Client: My target is a DUF306 domain-containing protein from a Gammaproteobacteria bacterium: MIRYFCFSLLLFFCLNINASSLSNKSIICSTNKFTVKGGFVFTSDNTLDRYNILLNLDTGKQYIKKSSHCYTLINNEYAITEKSIDKGCGKPNSYIDSNSLEYMMLFDEYMLSANCSLFDGDLIEAINNSLIK

The starting binder is a nanobody: QVQLQESGGGLVQAGGSLRLSCAASAALSSNANVGWYRQAPGKERAAAAAAGGGGGTYAADSVKGRFTISRDNAKNTVYLQMNSLKPEDTAVYYCAAQPEGGLGFEYWGQGTQVTVSS

Predicted structure:
């Protein structure tokens, strides 16, 4: 049951009630509506797990690699660190827009992007079902 | 955005050879993974051959010894040399690339038809 206290002289209080968080939520990402490219699990307010699809050159099969990273919500974007938590996090190199859930990673000559959406289910199973065997 | 364009497909008699080419519209890192996937009629798309940024290569058991992947990074081009072709090699062949740091294979060509007649 949600109670509204909008009669406070501090309108700032109402804005804080509407703040969103992805903590404990998962998102699944694709380059179009039908091609899954990976996903993220927001494990806390400042940490997440990133799931990448890689190719095993000994077997020719795709597999999922998990890495844990720091993130910060800045200017309506989740800024995700290049280095994993066990390597000190460091500076961000990729971003998720907090409203659209568009993922972007910038390189010198090109940009990688994906559209992500909230996912309610087993993220690893969903990504595994999309792999090219 | 990077675009991949396949060429070199066509009709060939069994025992023949074809060389597929995949030209990229922009330089990919030498660390990018590249590959050739194929989809035969009524089957799922599967890897035929692949090359990693570290120089390792892969070929599916069904094509091992007959297909060779190579890359020319100076020309932004990936090749698939296909020898001793069999009717079961008939498929649409797709070039794909995974740049270093990407979530998965982000770039795919539109495919080129290879038909091997008996």
């Amino acid at each position: 049951m949600i109670r509204y206290f909008c009669f406070s002289l501090l309108l700032f209080f109402c804005l804080n009630i509407n703040a969103s968080s992805l903590s404990n939520k998962s998102i699944i990402c694709s380059t179009n509506k039908f091609t899954v490219k990976g996903g993220f699990v927001f494990t806390s307010d400042n940490t997440l797990d990133r799931y990448n699809i890689l190719l095993n050159l000994d077997t020719g099969k795709q597999y999922i690699k998990k890495s844990s990273h720091c993130y910060t919500l800045i200017n309506n974007e989740y800024a995700i660190t290049e280095k994993s938590i066990d390597k000190g996090c460091g500076k961000p190199n990729s971003y998720i827009d907090s409203n659209s859930l568009e993922y972007m990673m910038l390189f010198d000559e090109y940009m990688l992007s994906a559209n992500c959406s909230l996912f309610d289910g087993d993220l690893i199973e969903a990504i595994n079902n999309s792999l090219i065997k | 955005q990077v675009q991949l364009q396949e060429s070199g497909g066509g009709l060939v008699q069994a025992g023949g050879s074809l060389r597929l080419s995949c030209a990229a519209s922009a330089a990919l890192s030498s660390n990018a993974n590249v590959g050739w996937y194929r989809q035969a009629p009524g089957k799922e798309r599967a890897a035929a051959a692949a090359a990693g940024g570290g120089g390792g290569t892969y070929a599916a058991d069904s094509v091992k010894g007959r297909f060779t992947i190579s890359r020319d990074n100076a020309k932004n081009t990936v090749y698939l040399q296909m020898n001793s072709l069999k009717p079961e090699d008939t498929a649409v062949y797709y070039c794909a690339a995974q740049p270093e740091g990407g979530l998965g294979f982000e770039y795919w060509g539109q495919g080129t038809q290879v038909t091997v007649s008996s």

How does it sit?

Consultant: Every structure and outcome here is computed, with no experiment behind it. Numbering runs sequentially along each chain, not by an antibody scheme.

CDR3 makes most of the contacts. Its Leu103 rests against target Cys29, Arg50 and Tyr103 and shares a backbone hydrogen bond with target Ile53. Binder Pro99, Glu106 and Tyr107 gather around target Leu112. Elsewhere, CDR2's Tyr58 meets target Leu57, Thr59 and Gly60, while framework Tyr37 and Trp108 touch target Ile132.

Client: Tell me whether G101F affects binding.

Consultant: It seems to: predicted binding weakens sharply. Gly101 in CDR3 only grazes target Asn52 and Met105. The phenylalanine variant has no reliable pose, so contacts cannot explain the loss.

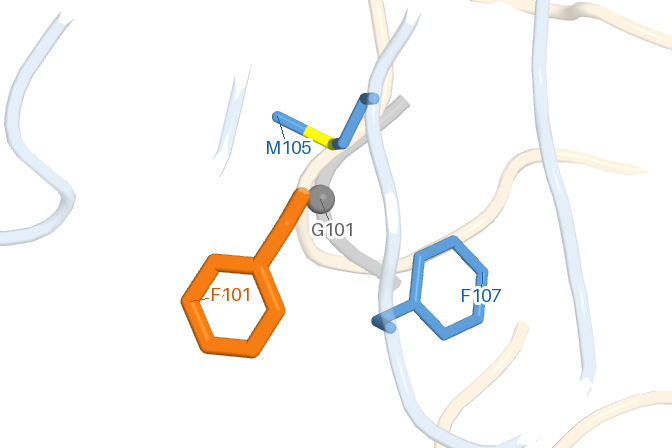
G101F near target Met105 and Phe107, with the old side chain gray, the new one orange and target residues blue. Here and below, any dashes link polar atoms that lie close in one sampled model; only those that persist from model to model count as bonds in the text.

Client: Does the Q98V variant hold on as well as before?

Consultant: No, it is predicted to hold less well. Gln98 in CDR3 hydrogen-bonds to the backbone of target Ile53. Valine's side chain cannot, which may matter, though the variant's placement is uncertain.

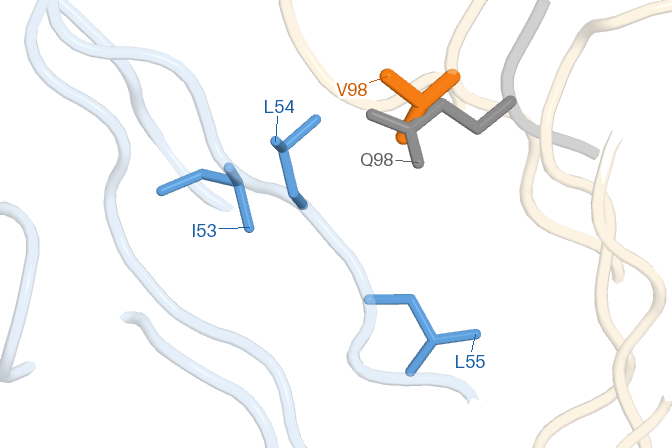
Q98V beside target Ile53, Leu54 and Leu55.

Client: Can you tell me whether Q98M/G101L/G104Y damages the interface?

Consultant: Yes, predicted binding suffers badly, and no dependable pose emerges. The binder gives up Gln98's amide and enlarges two CDR3 glycines lying near target Asn52, Ile53 and Met105. Crowding is plausible, but no single mutation can be blamed.

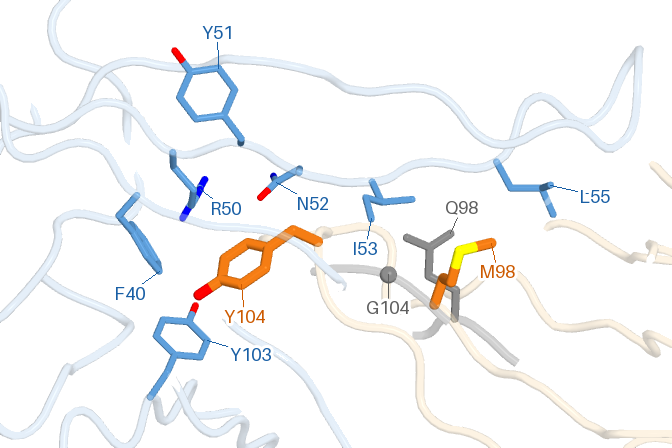
G104Y and Q98M near target Phe40, Arg50, Ile53 and Leu55.

Client: Should I expect S29I/G101F/F105L to leave binding intact, or change it?

Consultant: Expect a change for the better. The pose shifts, and binder Phe101 now lies against target Met105, Phe107 and Leu112, a hydrophobic patch suited to an aromatic ring. Where binder Phe105 touched target Leu55, Leu105 meets target Cys29, Ser30, Thr31 and Lys37. Binder Asn33 takes up the Leu55 contact, and binder Glu106 leaves target Leu112 to hydrogen-bond with Thr31 and Gln62. CDR1 position 29 makes no consistent contact before or after.

G101F alone fares badly, so the ring apparently depends on its companions. This variant becomes the parent, the design that receives further mutations.

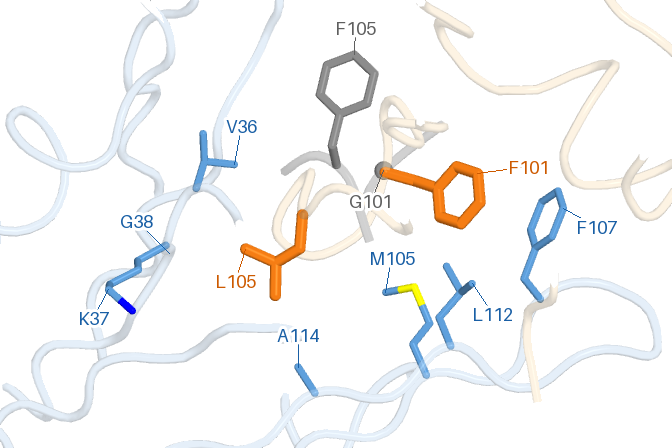
F105L and G101F near target Lys37, Met105, Phe107 and Leu112, with the old binder laid onto the new pose.

Client: Tell me whether A27Y/L103E affects binding.

Consultant: It seems to: modelled binding weakens greatly. In the parent, CDR1's Ala27 touches target Phe107 and Tyr110, while binder Leu103 nestles among target Cys29, Phe40, Arg50 and Tyr103. Burying a charge there could be costly despite the arginine, but the variant cannot be placed reliably, and the new tyrosine may contribute.

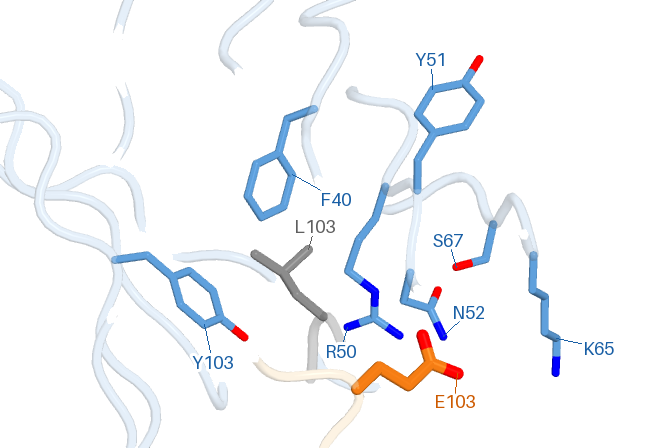
L103E near target Phe40, Arg50 and Tyr103, with the variant laid onto the parent's pose.

Client: Does the A27N variant hold on as well as the parent?

Consultant: No, its predicted hold is weaker. Alanine's packing against target Phe107 and Tyr110 gives way to glancing contact with Phe107 and Asp108. In this setting, the polar amide seems to find no compensating partner.

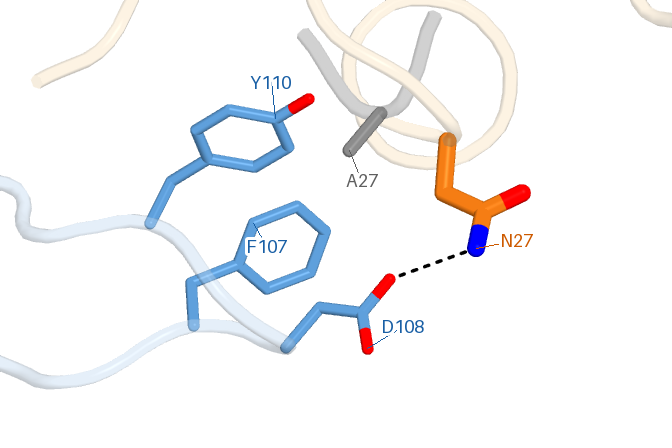
A27N beside target Phe107, Asp108 and Tyr110.

Client: Would E106Q damage the interface?

Consultant: No, it is predicted to benefit binding. Binder Gln106 keeps the backbone hydrogen bond to target Thr31 and the contact with Val36. Target Gln62 now bonds with binder Gln98 in place of residue 106. Removing the charge may favor that rearrangement. The parent now includes E106Q.

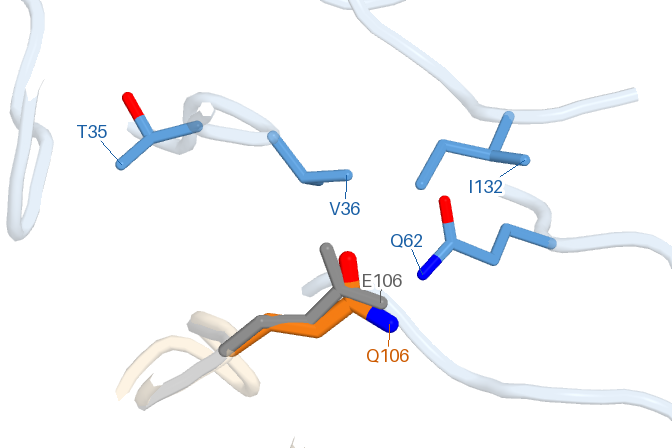
E106Q among target Thr35, Val36, Gln62 and Ile132.

Client: Should I expect G102P to leave binding intact?

Consultant: No, expect it to be much worse. The backbone of binder Gly102 hydrogen-bonds to target Asn52. Proline lacks a backbone NH and restricts the loop's shape, either of which might explain why no trustworthy pose appears.

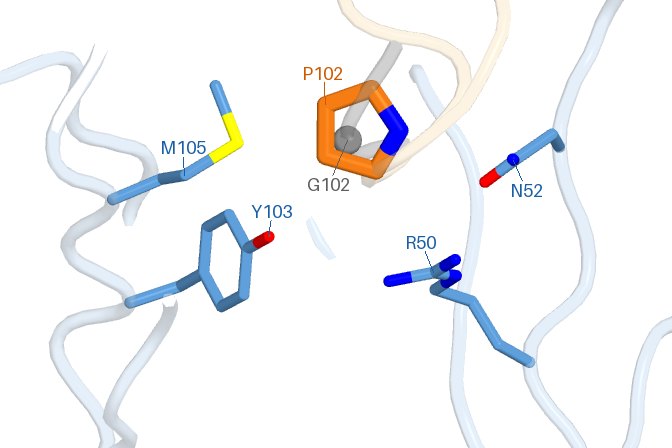
G102P near target Arg50, Asn52, Tyr103 and Met105.

Client: Tell me whether Y107I affects binding.

Consultant: It seems to: predicted binding falls steeply. Binder Tyr107 lies against target Thr31 and Leu112 and hydrogen-bonds to the backbone of Ser113. Isoleucine touches target Tyr110 and Leu112 but loses that bond. The pose shifts, and binder Gln1, Val2 and Asn33 lose contacts too. Hydrophobicity alone appears insufficient here.

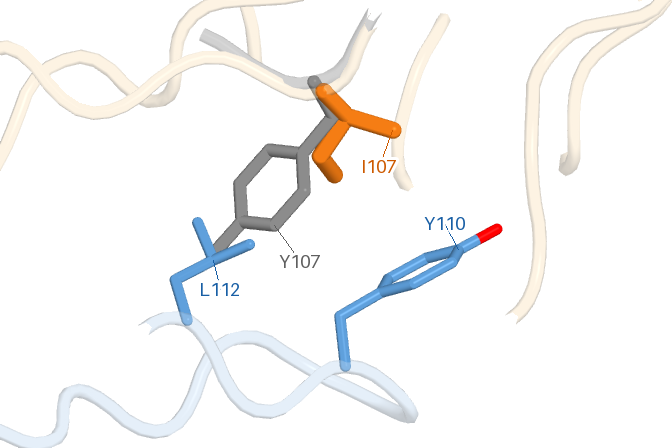
Y107I beside target Tyr110 and Leu112, with the old binder laid onto the new pose.

Client: Does the L103V variant hold on as well?

Consultant: No, far less well in the prediction, with no settled pose. Valine is shorter than leucine and branches next to the backbone, so it may underfill the pocket formed by target Cys29, Phe40, Arg50 and Tyr103.

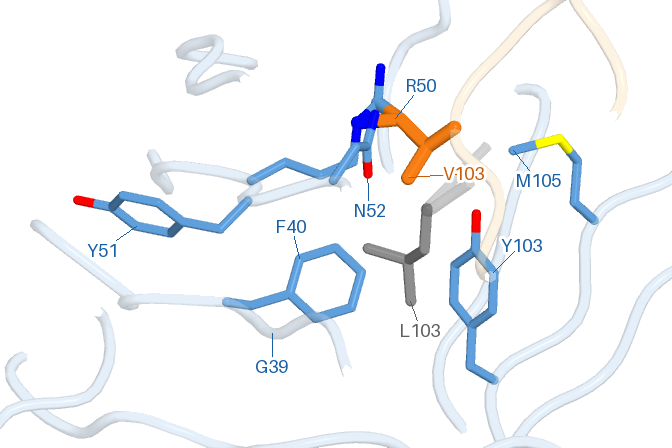
L103V among target Phe40, Arg50 and Tyr103.

Client: Can you tell me whether A27N/A32V damages the interface?

Consultant: No, predicted binding improves. Binder Ala27 only brushes target Tyr110 in this parent, whereas Asn27 hydrogen-bonds to target Glu109 and, through its backbone, to Tyr110. Binder Val32 reaches that same ring, where alanine had no lasting contact. Binder Ile29 settles onto target Phe107 and Tyr110, and binder Val2 moves from Leu112 to Tyr110. In exchange, binder Asn31 loosens from Phe107 and Gln98 loses its bond to target Ile53.

A27N alone fares worse on an earlier parent, so context seems to matter, and no round isolates A32V. Both are carried forward.

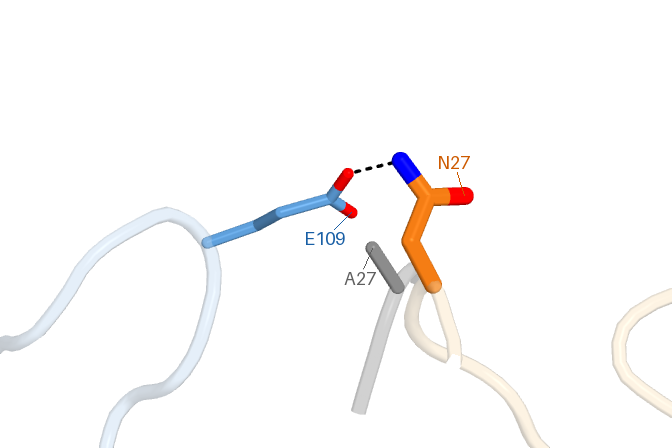
A27N beside target Glu109.

Client: Should I expect L103F to leave binding intact, or change it?

Consultant: Expect a large change for the worse. Leucine fits between target Cys29, Phe40, Arg50 and Tyr103, and a rigid ring may be too bulky there. Without a credible pose, that remains an inference.

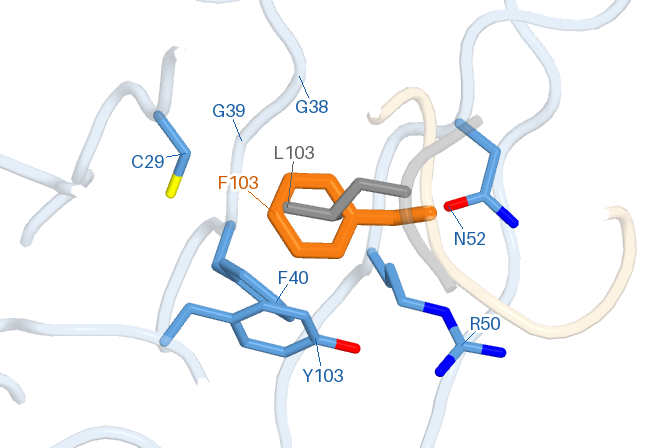
L103F among target Cys29, Phe40, Arg50 and Tyr103.

Client: Tell me whether L28I/L103V affects binding.

Consultant: It seems to: computed binding is much weaker, and the placement is unresolved. CDR1's Leu28 only skims target Tyr110, while binder Leu103 occupies the pocket by target Phe40. L103V is the likelier cause, given its result alone.

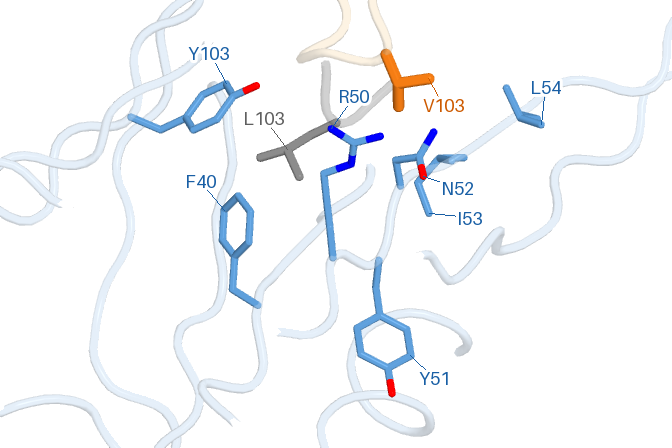
L103V near target Phe40, Arg50, Ile53 and Tyr103, with the variant laid onto the parent's pose.

Client: Does the N31S/E100R variant hold on as well as before?

Consultant: No, it is modelled to hold less well. Binder position 31 grazes target Phe107 either way, but binder Arg100 loses the contact Glu100 makes with target Leu54. Binder Val2 and Asn27 also let go of target Tyr110 and Glu109, respectively. The two mutations' effects cannot be separated.

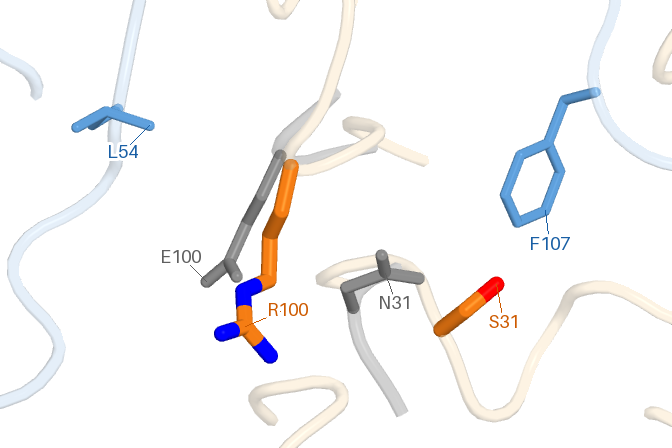
E100R and N31S with target Leu54 and Phe107.

Client: Would I29V/Y107N damage the interface?

Consultant: Yes, predicted binding suffers severely. The binder's smaller Val29 only brushes target Phe107, Asp108 and Tyr110, and its Asn107 keeps none of tyrosine's contacts with target Thr31, Leu112 and Ser113. Binder Gly102 regains its bond to target Asn52, but CDR3 loses its links to target Ile53, Leu54 and Gln62. Both replacements may be too short.

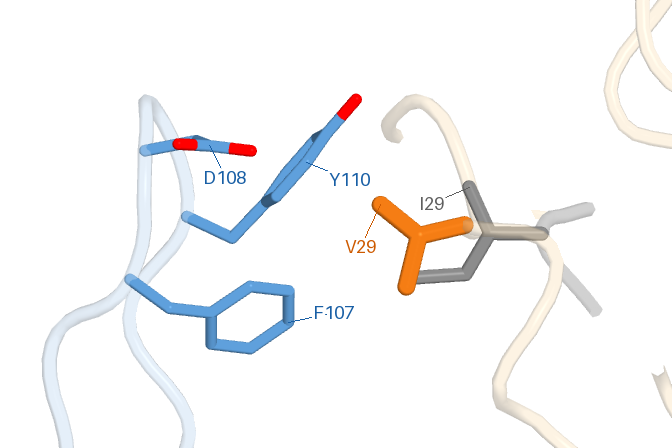
I29V beside target Phe107, Asp108 and Tyr110.

Client: Should I expect L105P to change binding?

Consultant: Yes, expect it to worsen greatly. Binder Leu105 lies along target Ser30, Thr31 and Lys37. Proline may shrink that contact and distort CDR3, though there is no firm pose to confirm it.

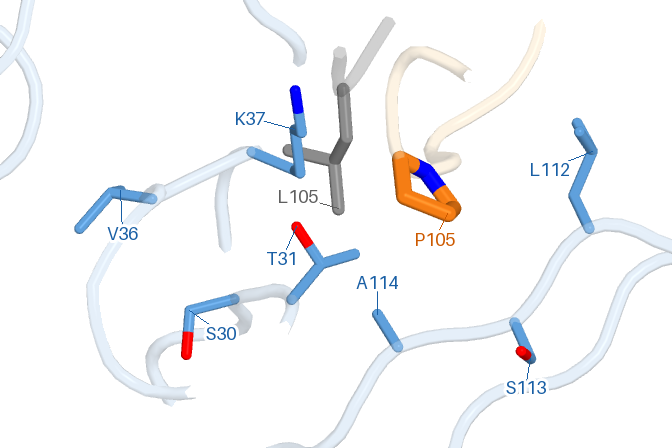
L105P near target Ser30, Thr31 and Lys37.

Client: Which design comes out best?

Consultant: The one carrying A27N/S29I/A32V/G101F/F105L/E106Q, with a confidently modelled interface and far better predicted binding than the start: QVQLQESGGGLVQAGGSLRLSCAASANLISNVNVGWYRQAPGKERAAAAAAGGGGGTYAADSVKGRFTISRDNAKNTVYLQMNSLKPEDTAVYYCAAQPEFGLGLQYWGQGTQVTVSS

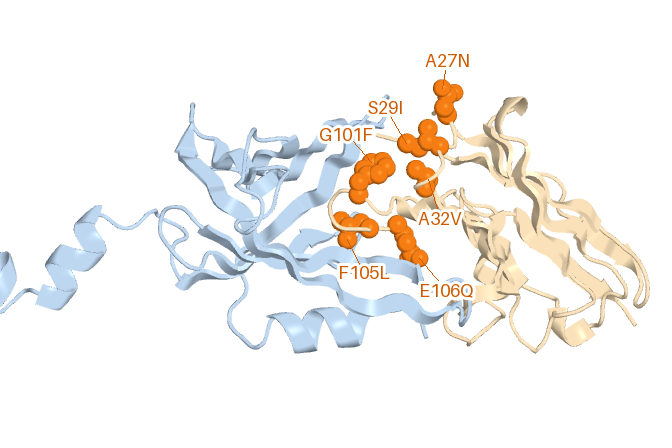
The final complex, with the target pale blue, the binder pale orange and side chains that differ from the start as orange spheres.

Client: What does this target want from a binder?

Consultant: The predictions favor a CDR3 anchored by leucine at 103, filling the pocket by target Phe40 and pairing with the backbone of target Ile53, and by tyrosine at 107, which both packs and hydrogen-bonds. They favor binder Phe101 on the target's Met105, Phe107 and Leu112 patch when Leu105 and Ile29 accompany it in the binder, along with neutral glutamines at 98 and 106. In CDR1, they favor hydrophobic Ile29 and Val32 around target Tyr110, combined with Asn27 reaching target Glu109.

They argue against smaller, bulkier or probably charged replacements at binder position 103, proline at 102 or 105, and giving up Tyr107. They also suggest judging mutations in context, since G101F and A27N each lose alone yet belong to the best predicted design.